# Tuning a minibinder against an AbiEi antitoxin domain protein

The binder covers a patch near the N-terminus of the target, an AbiEi antitoxin C-terminal domain-containing protein from unclassified Candidatus Micrarchaeota. The patch combines the start of the chain with a nearby helix, where arginines lie alongside aromatic and aliphatic side chains. The binder, a 63-residue miniprotein, meets it with its second and third helices.

Target sequence: MKHFDEFMDVLKVLEKPAFKTREFEAASGRSPGYCRLALHRLGRKGKIIRVRRGWWALPESLPEEIACTMSAPCYVSFHSALYGHGLTTQIPSRIQLAVAARKPRKYVVLGTPAQEYRIPKRFFRGYAVKSGQALALPEKAFADCLLLPRSCPDAILAEALPGIDAGKARAYCNRRMLARLRKIRMQVERDVV

Starting binder: QFDPDAALQAVKRELGLSDQQYNDLRQLFLSEVKEEGGSQANKAIFLEIVQEFKDFLAEEAQQ

Predicted complex (target, then binder):
């Protein structure tokens, strides 16, 4: 039986852009020592990439896909999601992920910085899964930026505002966020003149 | 001509492998052996796997 055929079948069953060594062990049913050797050999043959200790990715996986997997449960939001929806031309400096109910982390994925932002559990909604990745809806990404001002500069919010539905955005906001939305709207209206 | 069982036992002695390490190495080799492959092809596969196993052990020792 061909070694790569067996492990390529395991990778198909996982159906993930990235995976832990322990997930591979569980799916293969082989000893931990065997699996570590097999993964090392697959890596040398270019069939997988080591992202960091205990984490592997498919060669075709994008850094954002890997980060979404490593930080799950999470969704892409903030400046990153506004950019992903085409609402700003300014490229974010990092992959920005919303998480709930745990301490936020920072890490690097294949040279790209990733940062988690903790939000209250009641705000952990308003995202859609596309191609296996969770991405905030445009209005939710905007609202998340209002919730956490350090996640996105006001200038980016002003740029994005014309492309969002304000009514939908308000549905995601608490009182402080609504006040901030009003301020951004006034800024945009003043600058149009 | 190439005897994989004898070669695996020699590697076990040389590197001081545990029974589990020996079994892991043997299983990896057997998973890549080709029925239509000649003795020379199987020896090449064996040497490649053993070198990678040594590299793996060296990496573990640094952790």

All structures and binding effects here are computed, and none has been measured in an experiment.

At the start, binder helix 2 lies against target H3 and Y34 and reaches R41. Helix 3 brings phenylalanines to target L37 and acidic residues to target R36, R41 and R44. Every swap is in the binder, and each variant is built from, and compared with, the best design so far.

## 1. E59L

With E59L in helix 3, predicted binding is essentially unchanged. The glutamate only grazes target H40, and leucine does the same, so neither seems to contribute much in this pose. The starting design stays.

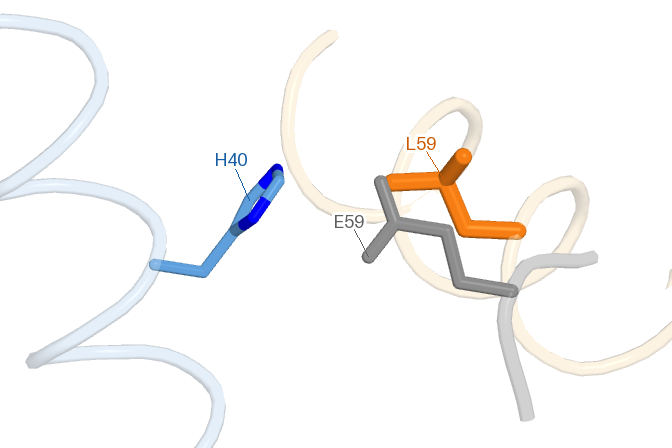
E59L beside target H40, with the old side chain in gray, the new one in orange and target residues in blue. Only one of the repeated predictions is pictured each time, with dashes for its possible hydrogen bonds; the text counts only contacts that most of the models share.

## 2. I49Q

I49Q, also in helix 3, comes out behind in the prediction and is dropped. The isoleucine rests against target R41, whereas the glutamine variant cannot be placed reliably. A polar amide may be a poorer neighbour for the arginine's hydrocarbon stem, or may support the binder's own fold less well.

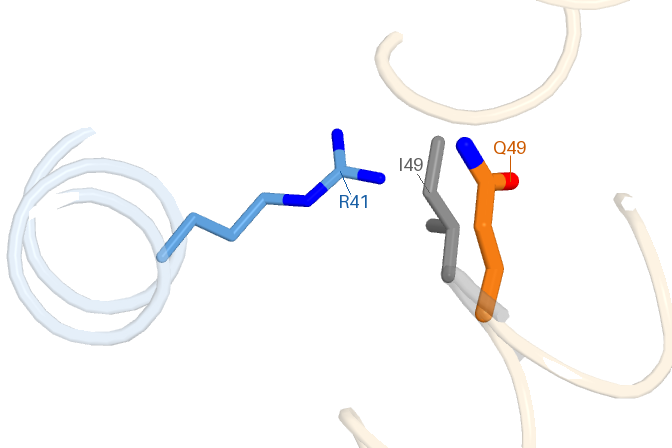
I49Q and target R41.

## 3. D24S, Q27I, E32W and D55W

Combining D24S, Q27I and E32W in helix 2 with D55W in helix 3 reduces predicted binding. In the starting design, binder D24 hydrogen-bonds to target S31, and binder Q27 lies against target Y34. Binder E32 and D55 form salt bridges with target R41 and R44, respectively.

The variant has no dependable pose and is set aside. Several polar side chains go at once, so no single swap can be blamed.

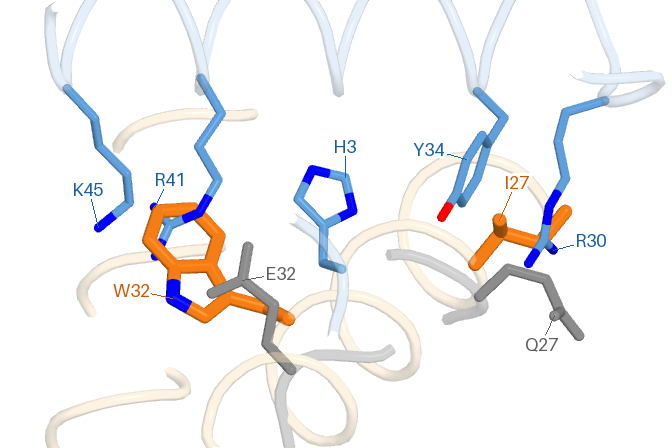
E32W and Q27I laid onto the earlier pose, with target H3, R30, Y34, R41 and K45.

## 4. S31L, E32R, F56L and E60G

With S31L, E32R, F56L and E60G together, the modelled interface deteriorates, and the starting design is retained. The swaps remove the hydroxyl of binder S31, which bonds to target H3, and the acids paired with target R41 and R36. They also take away the ring lying on target R36 and L37.

The new pose is uncertain. An arginine facing target R41 could be repelled, and glycine could loosen helix 3, but these effects cannot be separated.

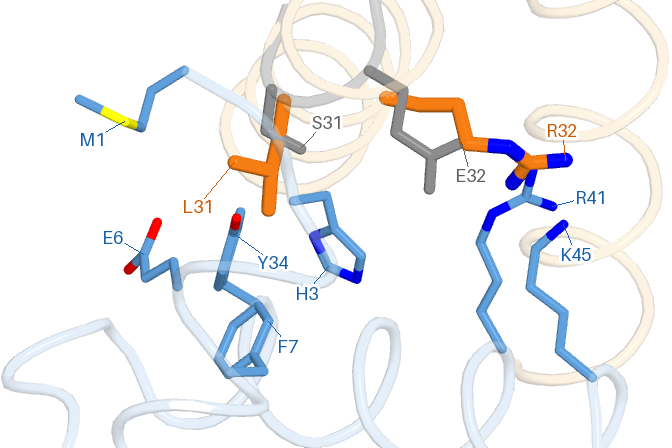
S31L and E32R laid onto the earlier pose, with target M1, H3, E6, F7, Y34, R41 and K45.

## 5. E52R, F53D, E60I and Q63K

The variant carrying E52R, F53D, E60I and Q63K falls behind in the prediction and is not kept. Beforehand, binder E52 pairs with target R41 and R44, and binder E60 with target R36. Binder F53 contacts target L37, while the terminal Q63 just brushes target R53.

No reliable pose emerges. Reversing a charge beside arginines and putting an acid against a leucine are both plausible costs, though neither is tested alone.

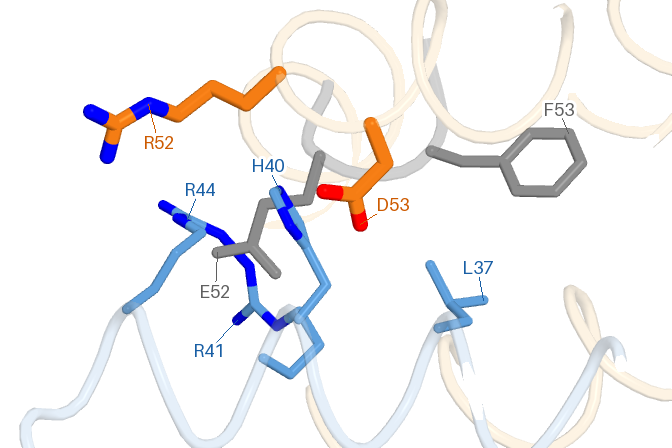
E52R and F53D with target L37, H40, R41 and R44.

## 6. E32I

E32I in helix 2 improves predicted binding by a large margin. The glutamate touches target H3 and forms a salt bridge with target R41. Isoleucine keeps contact with R41 and reaches target F7, which suggests that nonpolar packing is worth more here than a charge pair.

The surrounding contacts shift too. Binder S31 gains a hydrogen bond to target R30, and binder E35 meets target F4 and the backbone of D5. Binder E48 and I49 stop resting against target R41. E32I is carried forward.

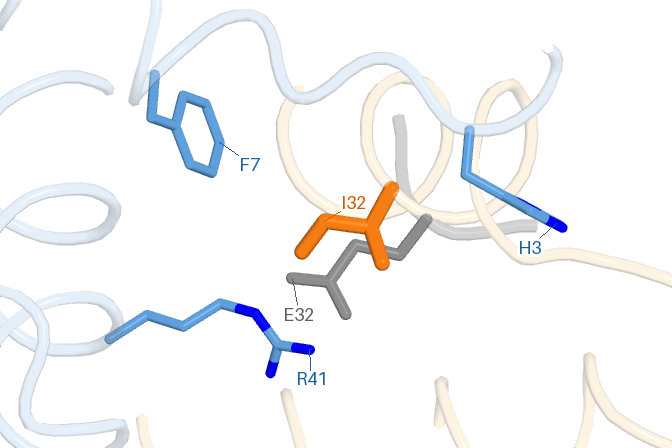
E32I with target H3, F7 and R41.

## 7. Q27E

Q27E in helix 2 comes out about level in the prediction. Glutamate preserves the contact with target Y34 and adds a salt bridge to target R30. The cost of partly stripping water from the charges may offset that attraction. The best design so far keeps its glutamine.

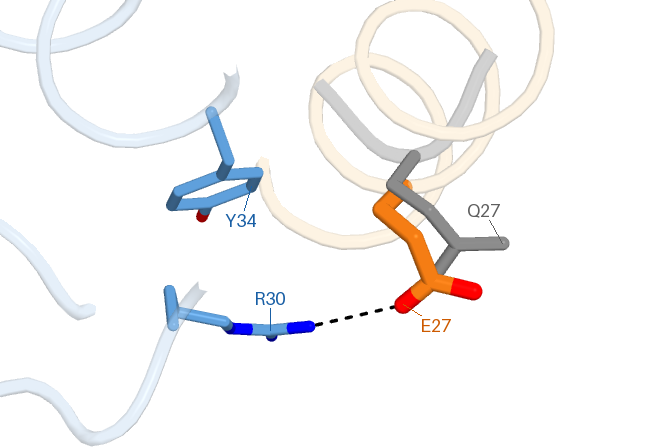
Q27E beside target R30 and Y34.

## 8. Q27L

Predicted binding is reduced by Q27L, so the swap is discarded. Leucine lies against target Y34 just as glutamine does, and that contact does not explain the difference. Since glutamate is tolerated, the position may prefer a polar tip near target R30.

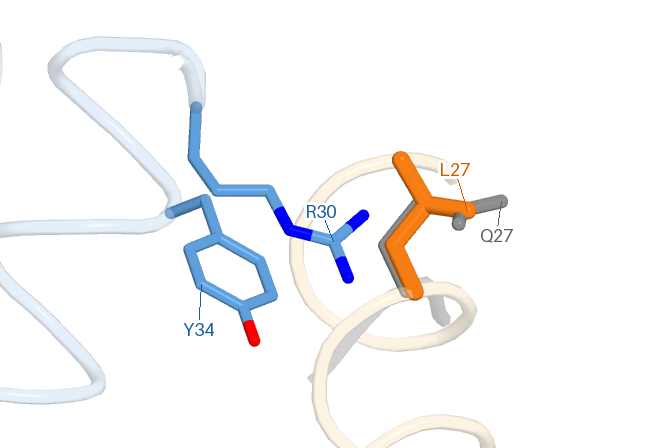
Q27L beside target R30 and Y34.

## 9. Q27H, I32P, E52K and F56Y

Together, Q27H, I32P, E52K and F56Y come out far behind in the prediction, and none is adopted. The original side chains span the site: binder Q27 on target Y34, I32 on target F7 and R41, E52 on target R41 and R44, and F56 on target R36, L37 and H40.

The variant cannot be positioned with confidence. Proline may distort helix 2 and lysine may be repelled by the arginines, but the share of each swap is unknown.

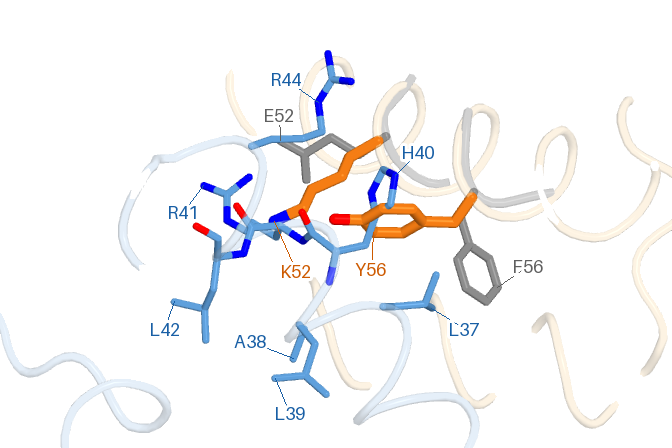
F56Y and E52K laid onto the earlier pose, with target L37, A38, L39, H40, R41, L42 and R44.

## 10. S31N

S31N in binder helix 2 leaves predicted binding about the same. Serine hydrogen-bonds to target R30 and Y34. Asparagine keeps the bond to Y34 but exchanges R30 for target E6, which it also rests against. This looks like an even trade of polar partners, and serine stays.

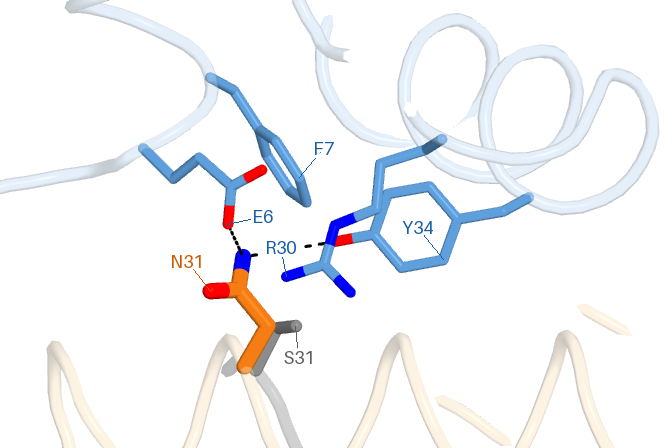
S31N among target E6, F7, R30 and Y34.

## 11. E48L

The modelled interface deteriorates sharply with E48L in helix 3. The glutamate forms salt bridges with target R41 and K45, which leucine cannot do, and the variant has no trustworthy pose. Losing an acid beside this basic patch is a likely cause, at least in this version of the binder. E48 is retained.

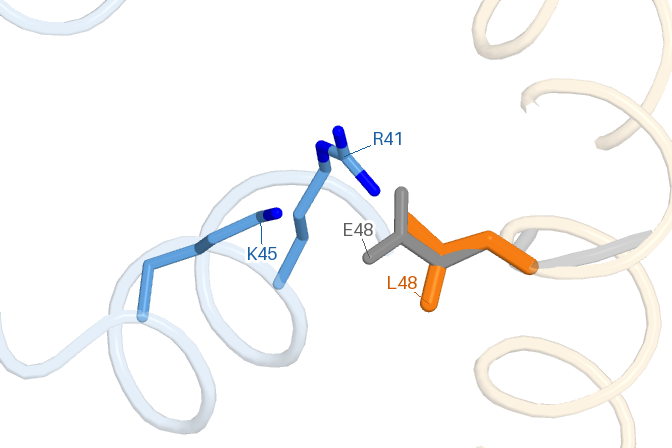
E48L laid onto the earlier pose, with target R41 and K45.

## 12. E36W

E36W in helix 2 comes out behind in the prediction and is left out. The glutamate pairs with target R41, while tryptophan finds no lasting contact. Neighbouring binder E35 also loses its hold on target F4 and D5. The bulky ring may unsettle this end of the helix, so the lost charge need not be the cause.

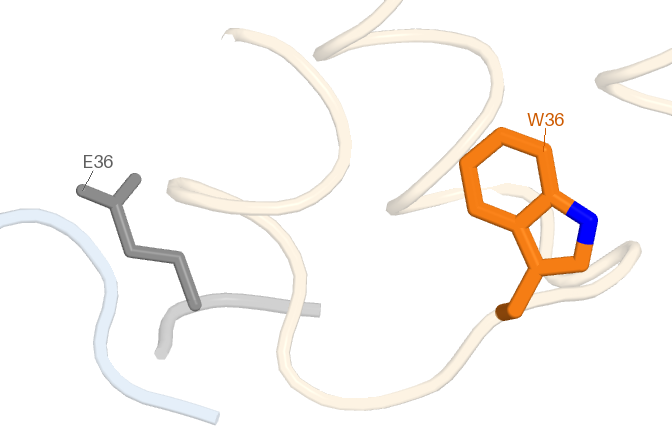
E36W with the old binder laid onto the new pose and no target residue close enough to draw.

## 13. E52D

With E52D in helix 3, predicted binding hardly changes. Glutamate lies against target R41 and R44 and forms a salt bridge with R41. The shorter aspartate gives up the packing against R44 but pairs with both arginines. Charge appears to matter more than length here, and the design keeps E52.

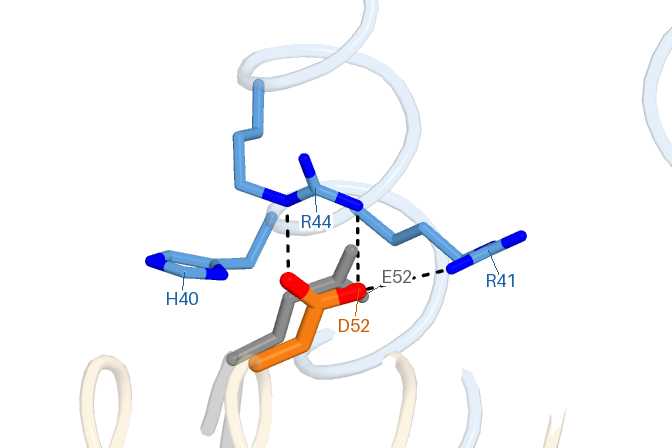
E52D with target H40, R41 and R44.

## 14. L25Q

L25Q in helix 2 greatly reduces predicted binding and is rejected. The leucine only skims target L37, yet the glutamine variant lacks a reliable pose. Target contacts do not explain so large an effect. One possibility is that L25 helps hold the binder's helices together.

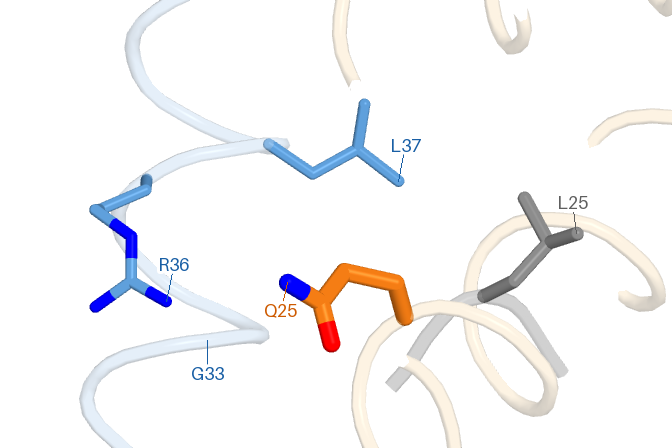
L25Q near target G33, R36 and L37.

## 15. F56Y

On its own, F56Y in helix 3 roughly ties with the best design so far in the prediction. Both rings lie across target R36, L37 and H40, so the added hydroxyl seems to be tolerated. Binder E36 gains a hydrogen bond to the backbone of target F4, without a clear net benefit. Phenylalanine stays.

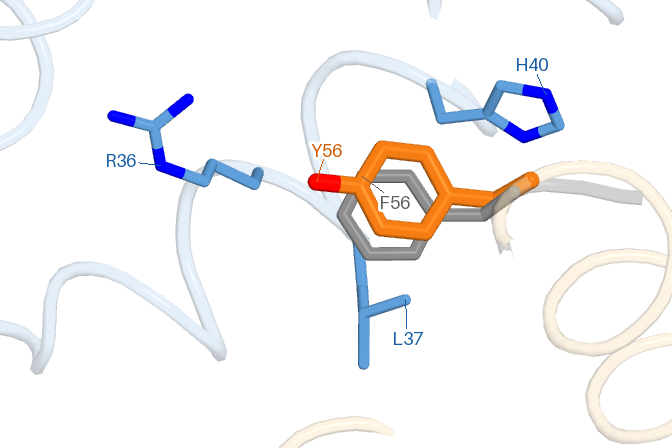
F56Y against target R36, L37 and H40.

## 16. E35S

The modelled interface improves with E35S in helix 2. Glutamate touches target F4 and D5 and hydrogen-bonds to the backbone of D5 and E6, but this puts its charge close to those same acidic residues. Serine keeps only a contact with D5. Relief of the repulsion in this pose probably outweighs the lost bonds, and E35S joins E32I.

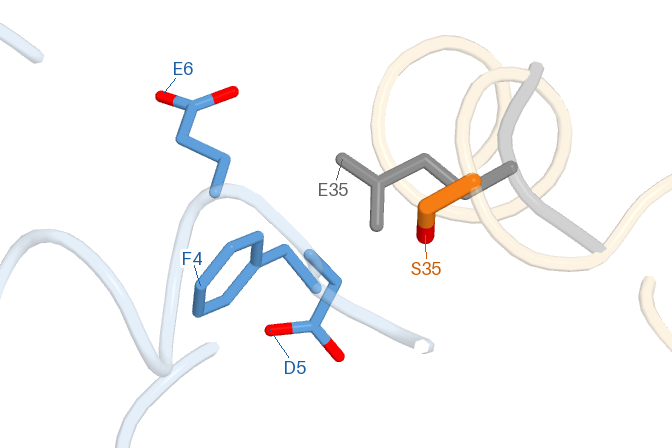
E35S beside target F4, D5 and E6.

## 17. L28F, F29Y, S35E and E36N

The helix 2 swaps L28F, F29Y, S35E and E36N come out ahead in the prediction. Binder L28 contacts target F7, Y34, L37 and A38, and phenylalanine covers the same area but reaches R41 in place of A38. Binder position 29 makes no stable target contact before or after.

The restored E35 only brushes target K2 through D5, which may make its charge less costly. E36N gives up a salt bridge with target R41 but removes an acid near target D5. Elsewhere, binder S31 gains contact with target F7, binder E60 pairs with target R36, and binder E48 loses its bridge to target R41.

Aromatic packing and reduced repulsion could both contribute, but no swap is isolated. All four are carried forward, undoing E35S.

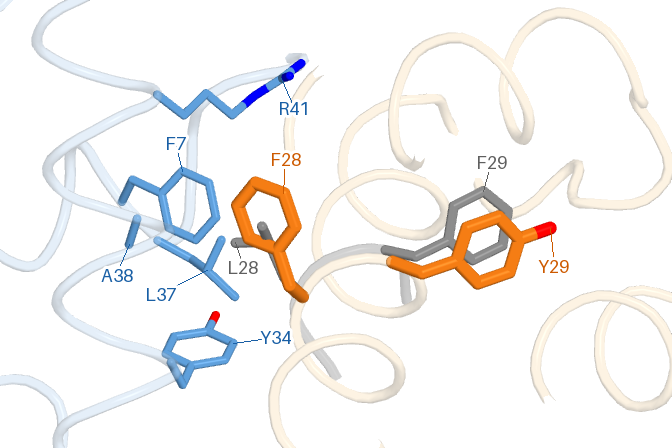
L28F and F29Y with target F7, Y34, L37, A38 and R41.

## 18. E52L

Predicted binding drops steeply with E52L in helix 3, and the swap is not kept. Glutamate rests on target R41 and forms salt bridges with R41 and R44, while the leucine variant has no well-defined placement. Aspartate is tolerated here, and both combinations with a basic residue at this position fall behind, so negative charge is probably what counts.

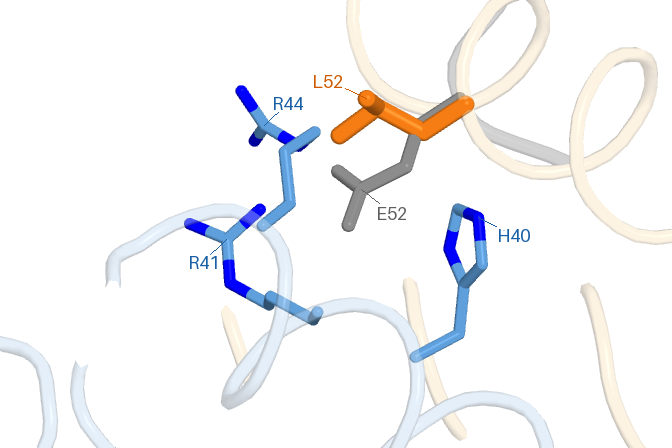
E52L laid onto the earlier pose, with target H40, R41 and R44.

## The resulting design

The overall best is variant 17, which differs from the start by L28F, F29Y, E32I and E36N. It comes out far ahead of the starting design in the prediction, and its interface is modelled with confidence.

Final binder: QFDPDAALQAVKRELGLSDQQYNDLRQFYLSIVKENGGSQANKAIFLEIVQEFKDFLAEEAQQ

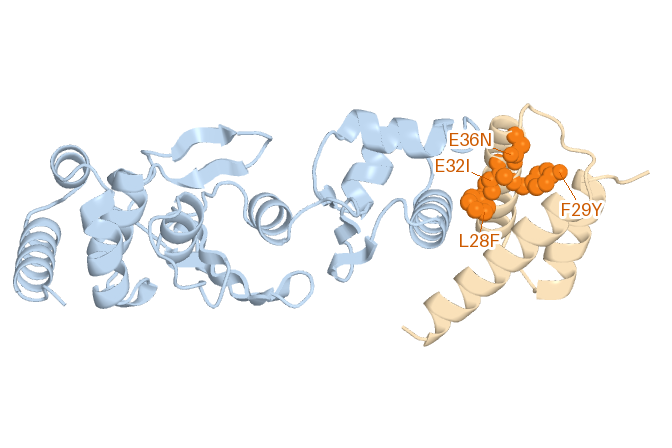
The final complex, with the target in pale blue, the binder in pale orange and side chains that differ from the start as orange spheres.

## What this target wants from a binder

The predictions favor a nonpolar centre. Isoleucine at binder position 32, against target F7 and R41, is the clearest single gain. Binder F28 sits beside it on target F7, Y34, L37 and R41, though its own contribution is not isolated. Binder F53 covers target L37, and either phenylalanine or tyrosine at position 56 suits target R36, L37 and H40.

Around that centre, they favor polar groups matched to the target. Binder position 52 calls for an acid facing target R41 and R44, while binder E60 pairs with target R36 and binder E59 hydrogen-bonds to target H40. On helix 2, D24 bonds to target S31, Q27 to target R30, and binder S31 to target E6, R30 and Y34.

The predictions argue against leucine at binder positions 27, 48 and 52, tryptophan at 36, and probably acids pressed close to target D5 and E6. They also favor keeping binder L25, E48 and I49: none is among the main contacts of the final interface, yet the swap tried at each reduces predicted binding.